# Fitting a helical minibinder to a Crp/Fnr regulator

The starting design is a 90-residue minibinder that lays its third helix across a phenylalanine-rich face of a Crp/Fnr family transcriptional regulator from Flavobacteriales. Helices 2 and 4 flank it, and salt bridges line the rim.

Target sequence: MLLKRKDTLFREDEKAVNLYFLTDGEIKIYNTDSEGKEFLIEKVSHFKFLGEPPFLLGERYPANSVIISDTAEIFRFSNEHFKQFMTENPDMLLKFTNEIARKAYNKTMKLKSIVHQNPHERILNFLKNYKRSNNLELTEKCIIEVTRKEMANSTGLAIETVIRTVKKMEREQKIELINHKILF

Starting binder: MSEEERDREILEEARRKLEEYLERFSPAEAAKEARRALGKIGSRMAADLEDAFAILFGTAKREAEEGGDENEKIREAIDEFKEWVRRLLR

Predicted structure:
Amino acid sequence: MLLKRKDTLFREDEKAVNLYFLTDGEIKIYNTDSEGKEFLIEKVSHFKFLGEPPFLLGERYPANSVIISDTAEIFRFSNEHFKQFMTENPDMLLKFTNEIARKAYNKTMKLKSIVHQNPHERILNFLKNYKRSNNLELTEKCIIEVTRKEMANSTGLAIETVIRTVKKMEREQKIELINHKILF
Amino acid sequence: MSEEERDREILEEARRKLEEYLERFSPAEAAKEARRALGKIGSRMAADLEDAFAILFGTAKREAEEGGDENEKIREAIDEFKEWVRRLLR
Repeated sequence: MLLKRKDTLFREDEKAVNLYFLTDGEIKIYNTDSEGKEFLIEKVSHFKFLGEPPFLLGERYPANSVIISDTAEIFRFSNEHFKQFMTENPDMLLKFTNEIARKAYNKTMKLKSIVHQNPHERILNFLKNYKRSNNLELTEKCIIEVTRKEMANSTGLAIETVIRTVKKMEREQKIELINHKILF
Repeated sequence: MSEEERDREILEEARRKLEEYLERFSPAEAAKEARRALGKIGSRMAADLEDAFAILFGTAKREAEEGGDENEKIREAIDEFKEWVRRLLR
């Protein structure tokens, strides 16, 4: 099926009777609050399934989806045809099962990193993500062009905690400070 | 022509197109062209081909994101898709 920018693929609380696979384009997954404000959950690029957990469980879609590329090309699978295909192709069923397991594992590991991070770990992850955003390898040193206030906002830490933790990390030789900027 | 004979011809054409596209395009472009060719088949066989395509190429995309070379992973998916098609033709 061919869709255009701003077309909706599925809506929150619709019964998940279809599974989708994005072959070309980009899709935004989001929720809305009681005042209609949109909250981004994920952007999905090509060669990705959409809606597999609620589809497999016979539940409802937990979020909205909308096309954000100029066009999108999508495979749509009905429940009966998909289940018959998997029954007839057990090697494909195993691959699909592994993809679901991998997604669940990755979400658990992401949640674990958020829940169990102390201030040192939160600042360290901020620095690593800064490098990735600037297309740098983690082994390459760069000056972090971010203020302590901006770090506090990004990490969810009080600014005093950021300042104290950065000084501790310098004393432990985990980072260097050059003109009050972090070299990492 | 019987429905079974038509399905075999469709599968053989899909397989040949994949090989042709690999000779002319990068693996990523060949996968996009193969996907477009699947949409043109317009038969009951097209749904099974779409299922196989989605599972194999979705796996390749995830493996590429986990540190693999995308072109290599897409090439492996194309080879696996051709082998799956070949098994159906038996």

All structures and binding changes here are computed predictions, not measurements. Each candidate makes its substitutions in the binder, starting from the best design so far.

## Helix 3 and its charged rim

Is D51→L + T59→E positive, negative or null for predicted affinity? On helix 3, D51 lies against the target's F77 and F85, and T59 hydrogen-bonds to the target's E99.

Result: Positive, most likely, and both substitutions carry forward. L51 keeps the old partners and adds the target's F49, H81 and F82, while E59 forms a salt bridge with the target's K95. Leucine probably suits this aromatic pocket because burying a charge is costly, though this candidate cannot separate the two effects.

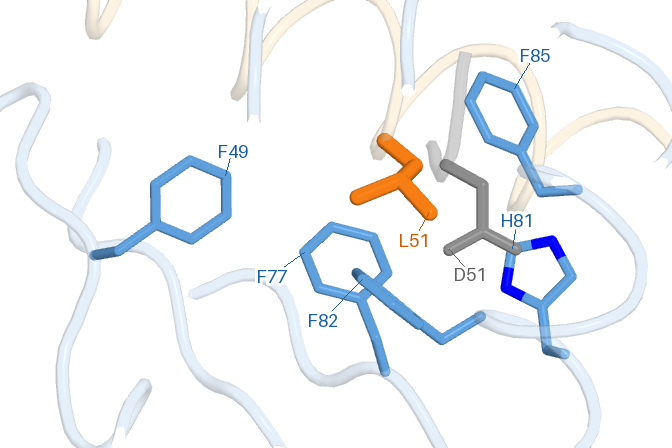
D51→L, with the old side chain in gray, the new one in orange, and target residues F49, F77, H81, F82 and F85 in blue. Throughout, dashed lines are the polar contacts of just the one model drawn; the text follows the consensus of the predictions, so the two can differ.

Weaker or stronger: the binder with E59→Q? E59 pairs with the target's K95 but also sits near its like-charged E99.

Result: Neither, by prediction, so E59 stays. Q59 rests against the target's E99 without the salt bridge. Losing an attraction and a repulsion together may roughly cancel out.

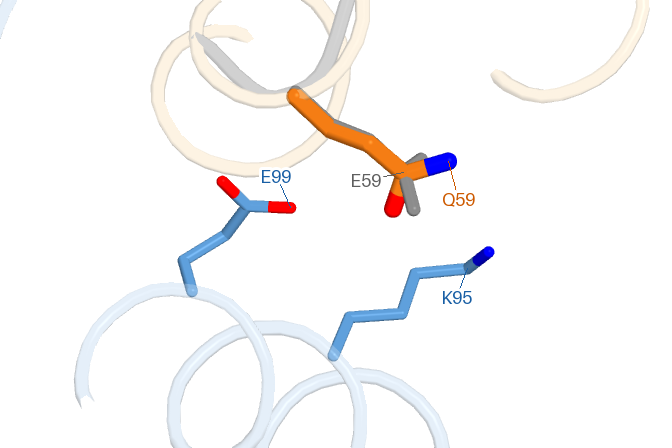
E59→Q beside the target's K95 and E99.

Should we expect I55→R + E66→N to keep, gain or lose binding? I55 nestles among the target's F49, M86, M92, K95 and F96. Farther along helix 3, E66 only grazes the target's R102 and N106.

Result: Likely to lose a great deal. No reliable bound arrangement emerges. Forcing a charged arginine into a hydrophobic patch is the likelier cause, but neither substitution is tested alone.

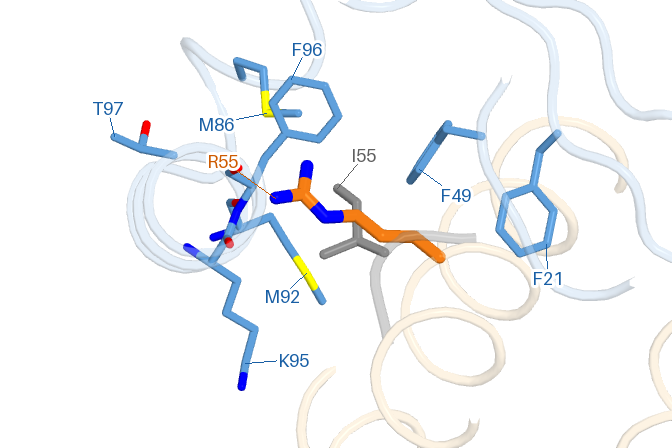
I55→R, overlaid on the earlier design's pose, among target residues including F49, M86, M92 and F96.

How does E65→N rate for predicted affinity: positive, negative or null? E65, on helix 3, makes a salt bridge with the target's K48.

Result: Null, most likely, and E65 remains. N65 only skims the target's K48, R132, S133 and N135, which suggests that this peripheral salt bridge contributes little.

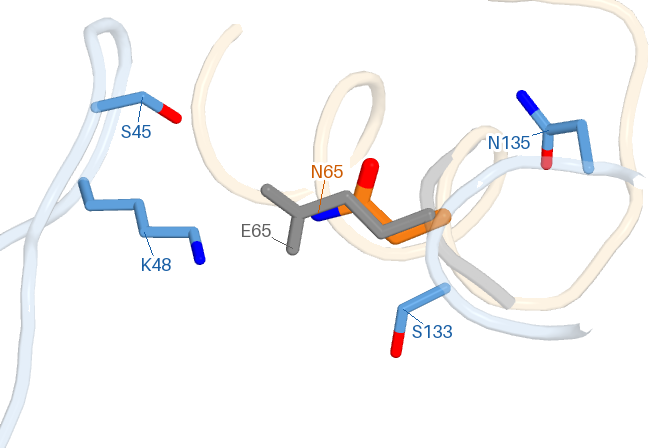
E65→N near the target's S45, K48, S133 and N135.

Does F57→L make the modelled binding weaker or stronger? The helix 3 ring of F57 leans on the target's F47.

Result: Much stronger in the prediction, and L57 is kept. Leucine still meets the target's F47. The binder's K32 now reaches the target's T23, D24 and H46, while the binder's F53 leaves the target's F47 and F75. A smaller side chain may let helix 2 settle closer.

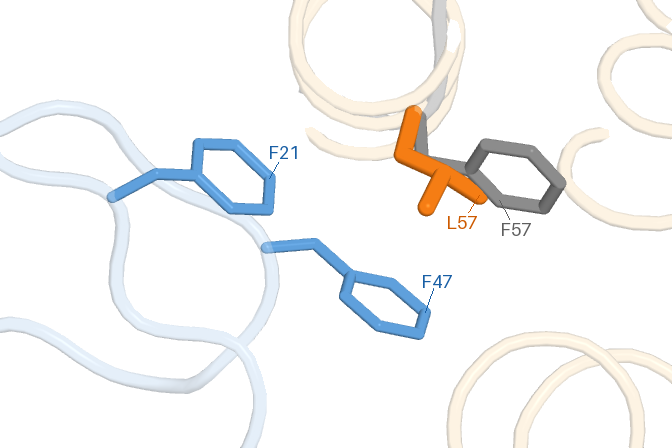
F57→L with the target's F21 and F47.

## The front of helix 3 and the flanking helices

Is E50→W + E70→S expected to keep, gain or lose binding? E50 on helix 3 contacts the target's F75 and F77, and E70 on helix 4 hydrogen-bonds to the target's H46.

Result: Likely to lose binding, by a wide margin. W50 touches the same rings, S70 has no stable partner, and the binder's K61 also loses a hydrogen bond to the target's H46. Either tryptophan's bulk or the disrupted polar network could be responsible.

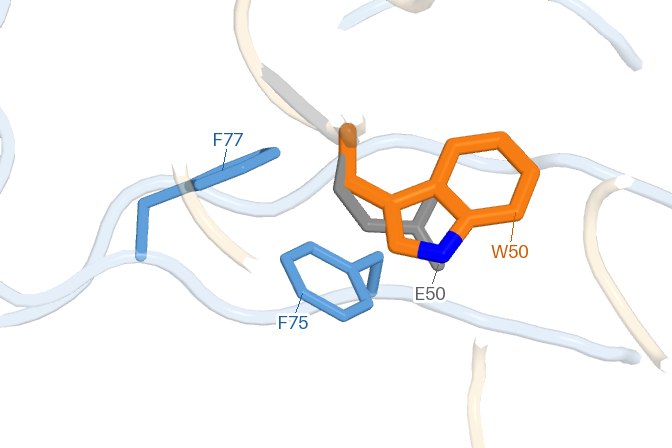
E50→W against the target's F75 and F77.

Would you rate R44→V positive, negative or null for predicted affinity? From helix 3, R44 lies along the target's H81 and Q84, hydrogen-bonds to that glutamine and forms a salt bridge with the target's E88.

Result: Strongly negative, most likely. V44 makes no lasting contact, and the binder's K32 slips off the target's T23, H46 and F47. Valine has neither the reach nor the charge that this polar edge appears to need.

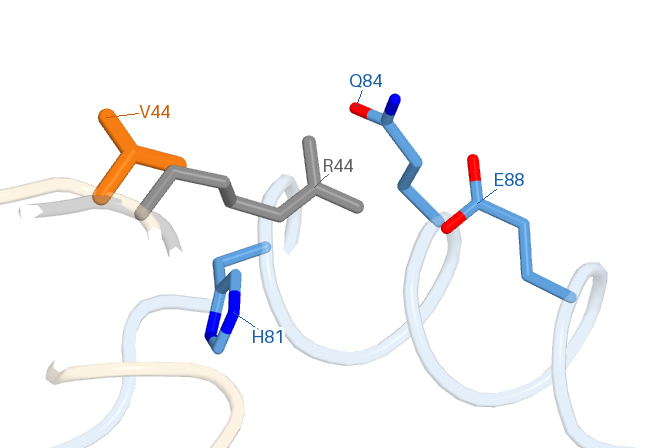
R44→V with the target's H81, Q84 and E88.

Weaker or stronger with A31→V? In the best design so far, A31 on helix 2 just brushes the target's F47.

Result: Predicted to be much weaker. V31 does press on the target's F47, but the binder's K32 loses that ring along with the target's T23 and H46. The extra bulk may wedge helix 2 out of position.

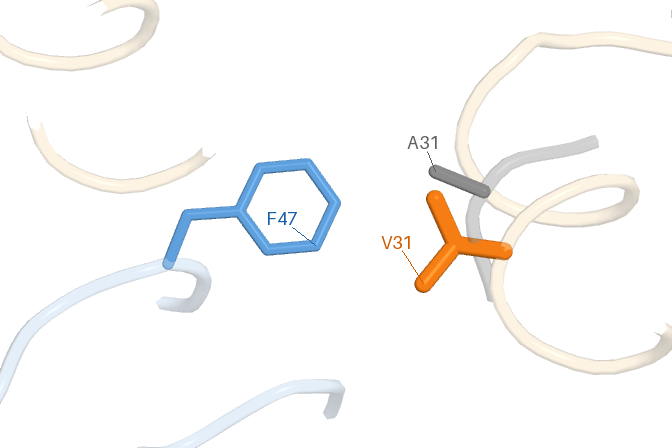
A31→V next to the target's F47.

Would E59→R + I74→P be expected to keep, gain or lose binding? E59 sits between the target's K95 and E99, and I74 on helix 4 touches the target's F47.

Result: Likely to lose heavily, with no dependable pose to inspect. Proline lacks the backbone hydrogen that a helix relies on, and arginine could repel the target's K95. Either might explain the drop.

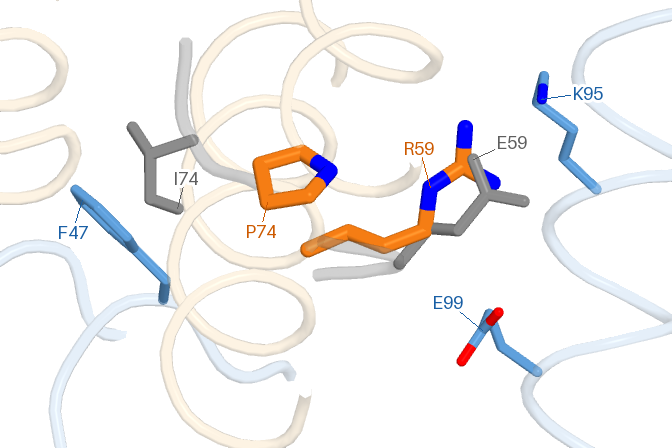
E59→R + I74→P, overlaid on the earlier design's pose, with the target's F47, K95 and E99.

Positive, negative or null: what does A28→V + R35→L do to predicted affinity? On helix 2, A28 scarcely reaches the target's F47, while R35 contacts the target's F21, T23 and F75 and hydrogen-bonds to the threonine.

Result: Positive, most likely, and both join the best design so far. V28 now rests on the target's F47, and L35 covers the target's T23 and F75. Better nonpolar packing plausibly outweighs the lost hydrogen bond, though the credit belongs to the pair.

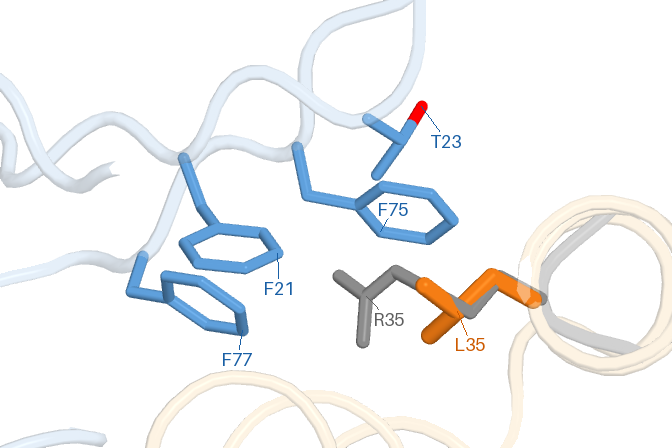
R35→L among the target's F21, T23, F75 and F77.

## The aromatic pocket and its border

Is the binder weaker or stronger with L51→D? L51 sits among the target's F49, F77, F82 and F85.

Result: Weaker, as computed, so leucine stays. D51 gains a hydrogen bond to the target's H81 but loses its F49. This substitution isolates position 51, and suggests that a hydrogen bond does not repay the cost of stripping water from a carboxylate.

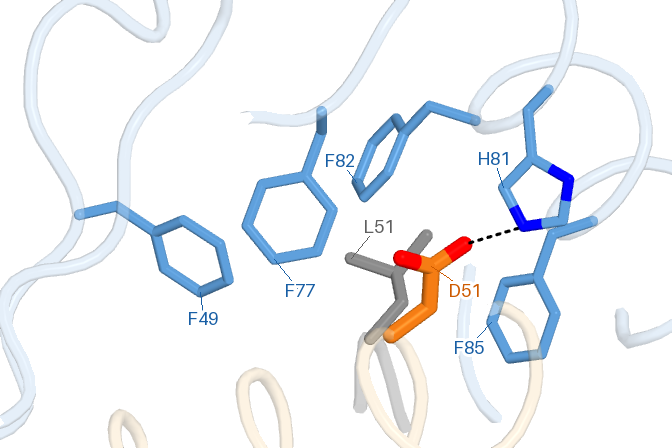
L51→D amid the target's F49, F77, H81, F82 and F85.

What is the expectation for A31→Y + R44→N: keep, gain or lose binding? A31 now nestles against the target's F47, and R44 engages the target's Q84 and E88.

Result: Likely to lose a lot. Y31 finds no steady partner, and N44 only grazes the target's H81. Their shares are unknown, but the outcome fits the earlier signs that position 31 needs a small residue and position 44 a long, positive one.

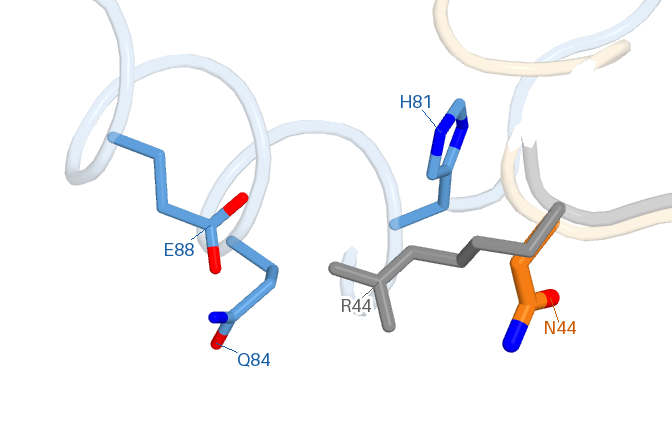
R44→N with the target's H81, Q84 and E88.

Is W84→F positive, negative or null for predicted affinity? W84 on helix 4 lies over the target's F85 and M92.

Result: Null, most likely, and tryptophan stays. F84 holds both partners and adds the target's N89, so the smaller ring seems to do the same job.

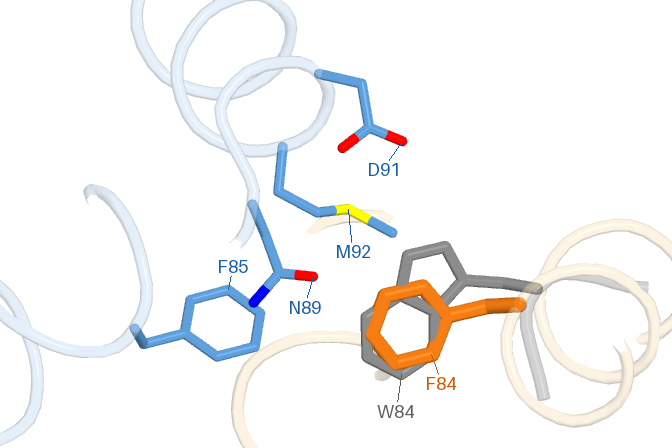
W84→F near the target's F85, N89, D91 and M92.

## Around the target's F47 strand

Weaker or stronger: the binder with V28→L? V28 on helix 2 touches the target's F47.

Result: Neither, in the prediction, and V28 remains. L28 meets the same ring, so this position appears to have room for either side chain.

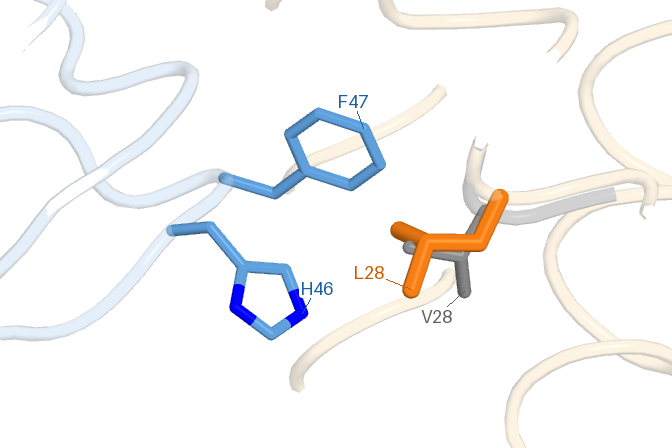
V28→L beside the target's H46 and F47.

Should G58→Y + E66→W keep, gain or lose binding? Both helix 3 residues make only glancing contact, G58 with the target's F21, F47 and E99, and E66 with its R102 and N106.

Result: Likely to keep it, with no predicted gain, so neither is adopted. Y58 reaches the target's K48, F49 and E99 and hydrogen-bonds to its E52, while W66 hardly meets the target. The contacts do not explain why this brings no benefit.

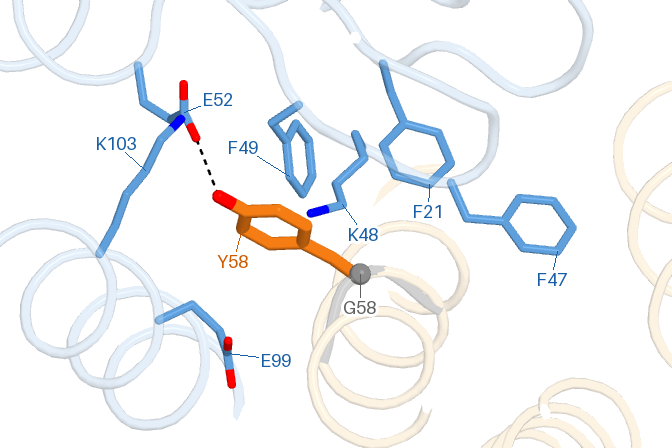
G58→Y among target residues including K48, F49, E52 and E99.

Does K61→Y + W84→N leave the binder weaker or stronger? K61 on helix 3 hydrogen-bonds to the target's S45 and H46 and runs along its F47 and K48. W84 covers the target's F85 and M92.

Result: Weaker, by prediction. Y61 lies against the target's H46, F47 and K48 without the hydrogen bonds, and N84 barely reaches the target's M92. Lost polar anchoring, lost hydrophobic cover or both could account for it.

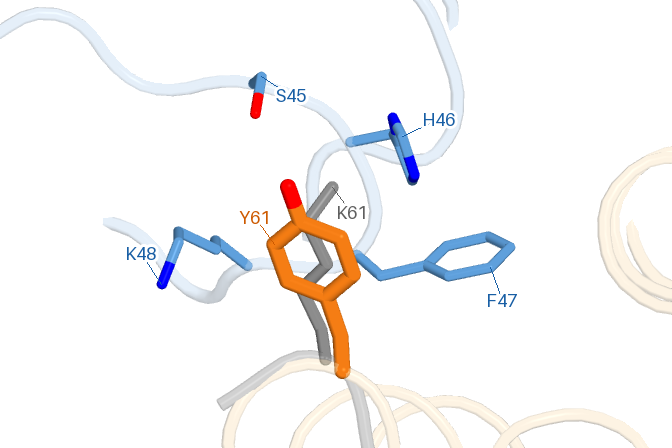
K61→Y with the target's S45, H46, F47 and K48.

## The whole interface

The best design overall carries A28→V + R35→L + D51→L + F57→L + T59→E. Its interface is confidently modelled, and its predicted binding is far better than the starting design's.

Final binder: MSEEERDREILEEARRKLEEYLERFSPVEAAKEALRALGKIGSRMAADLELAFAILLGEAKREAEEGGDENEKIREAIDEFKEWVRRLLR

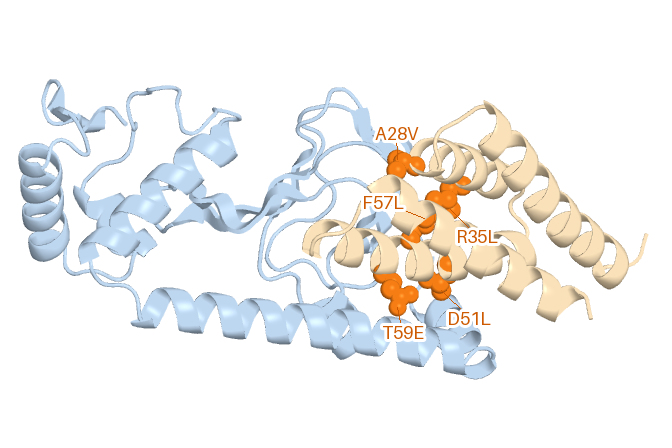
The final complex, with the target in pale blue, the binder in pale orange and the side chains that differ from the start as orange spheres.

The predictions favor medium-sized aliphatic side chains against this target's phenylalanines. The clearest cases are leucine at binder position 51, in the pocket of the target's F49, F77, F82 and F85, and leucine at 57, against the target's F47. The binder's I55 extends that core, and V28 and L35 help as a pair. Position 28 also accepts leucine, and position 84 takes tryptophan or phenylalanine.

At the rim, they favor the binder's long, positive R44 facing the target's Q84 and E88. Hydrogen bonds from the binder's K61 and E70 to the target's S45–H46 loop also look worth preserving, though that evidence comes from paired substitutions. The salt bridges at binder positions 59 and 65 each appear dispensable.

The things to avoid are a buried acid at binder position 51, anything bulkier than alanine at 31 and a short side chain at 44. Less certainly, the predictions also argue against arginine at 55, tryptophan at 50 and proline within helix 4.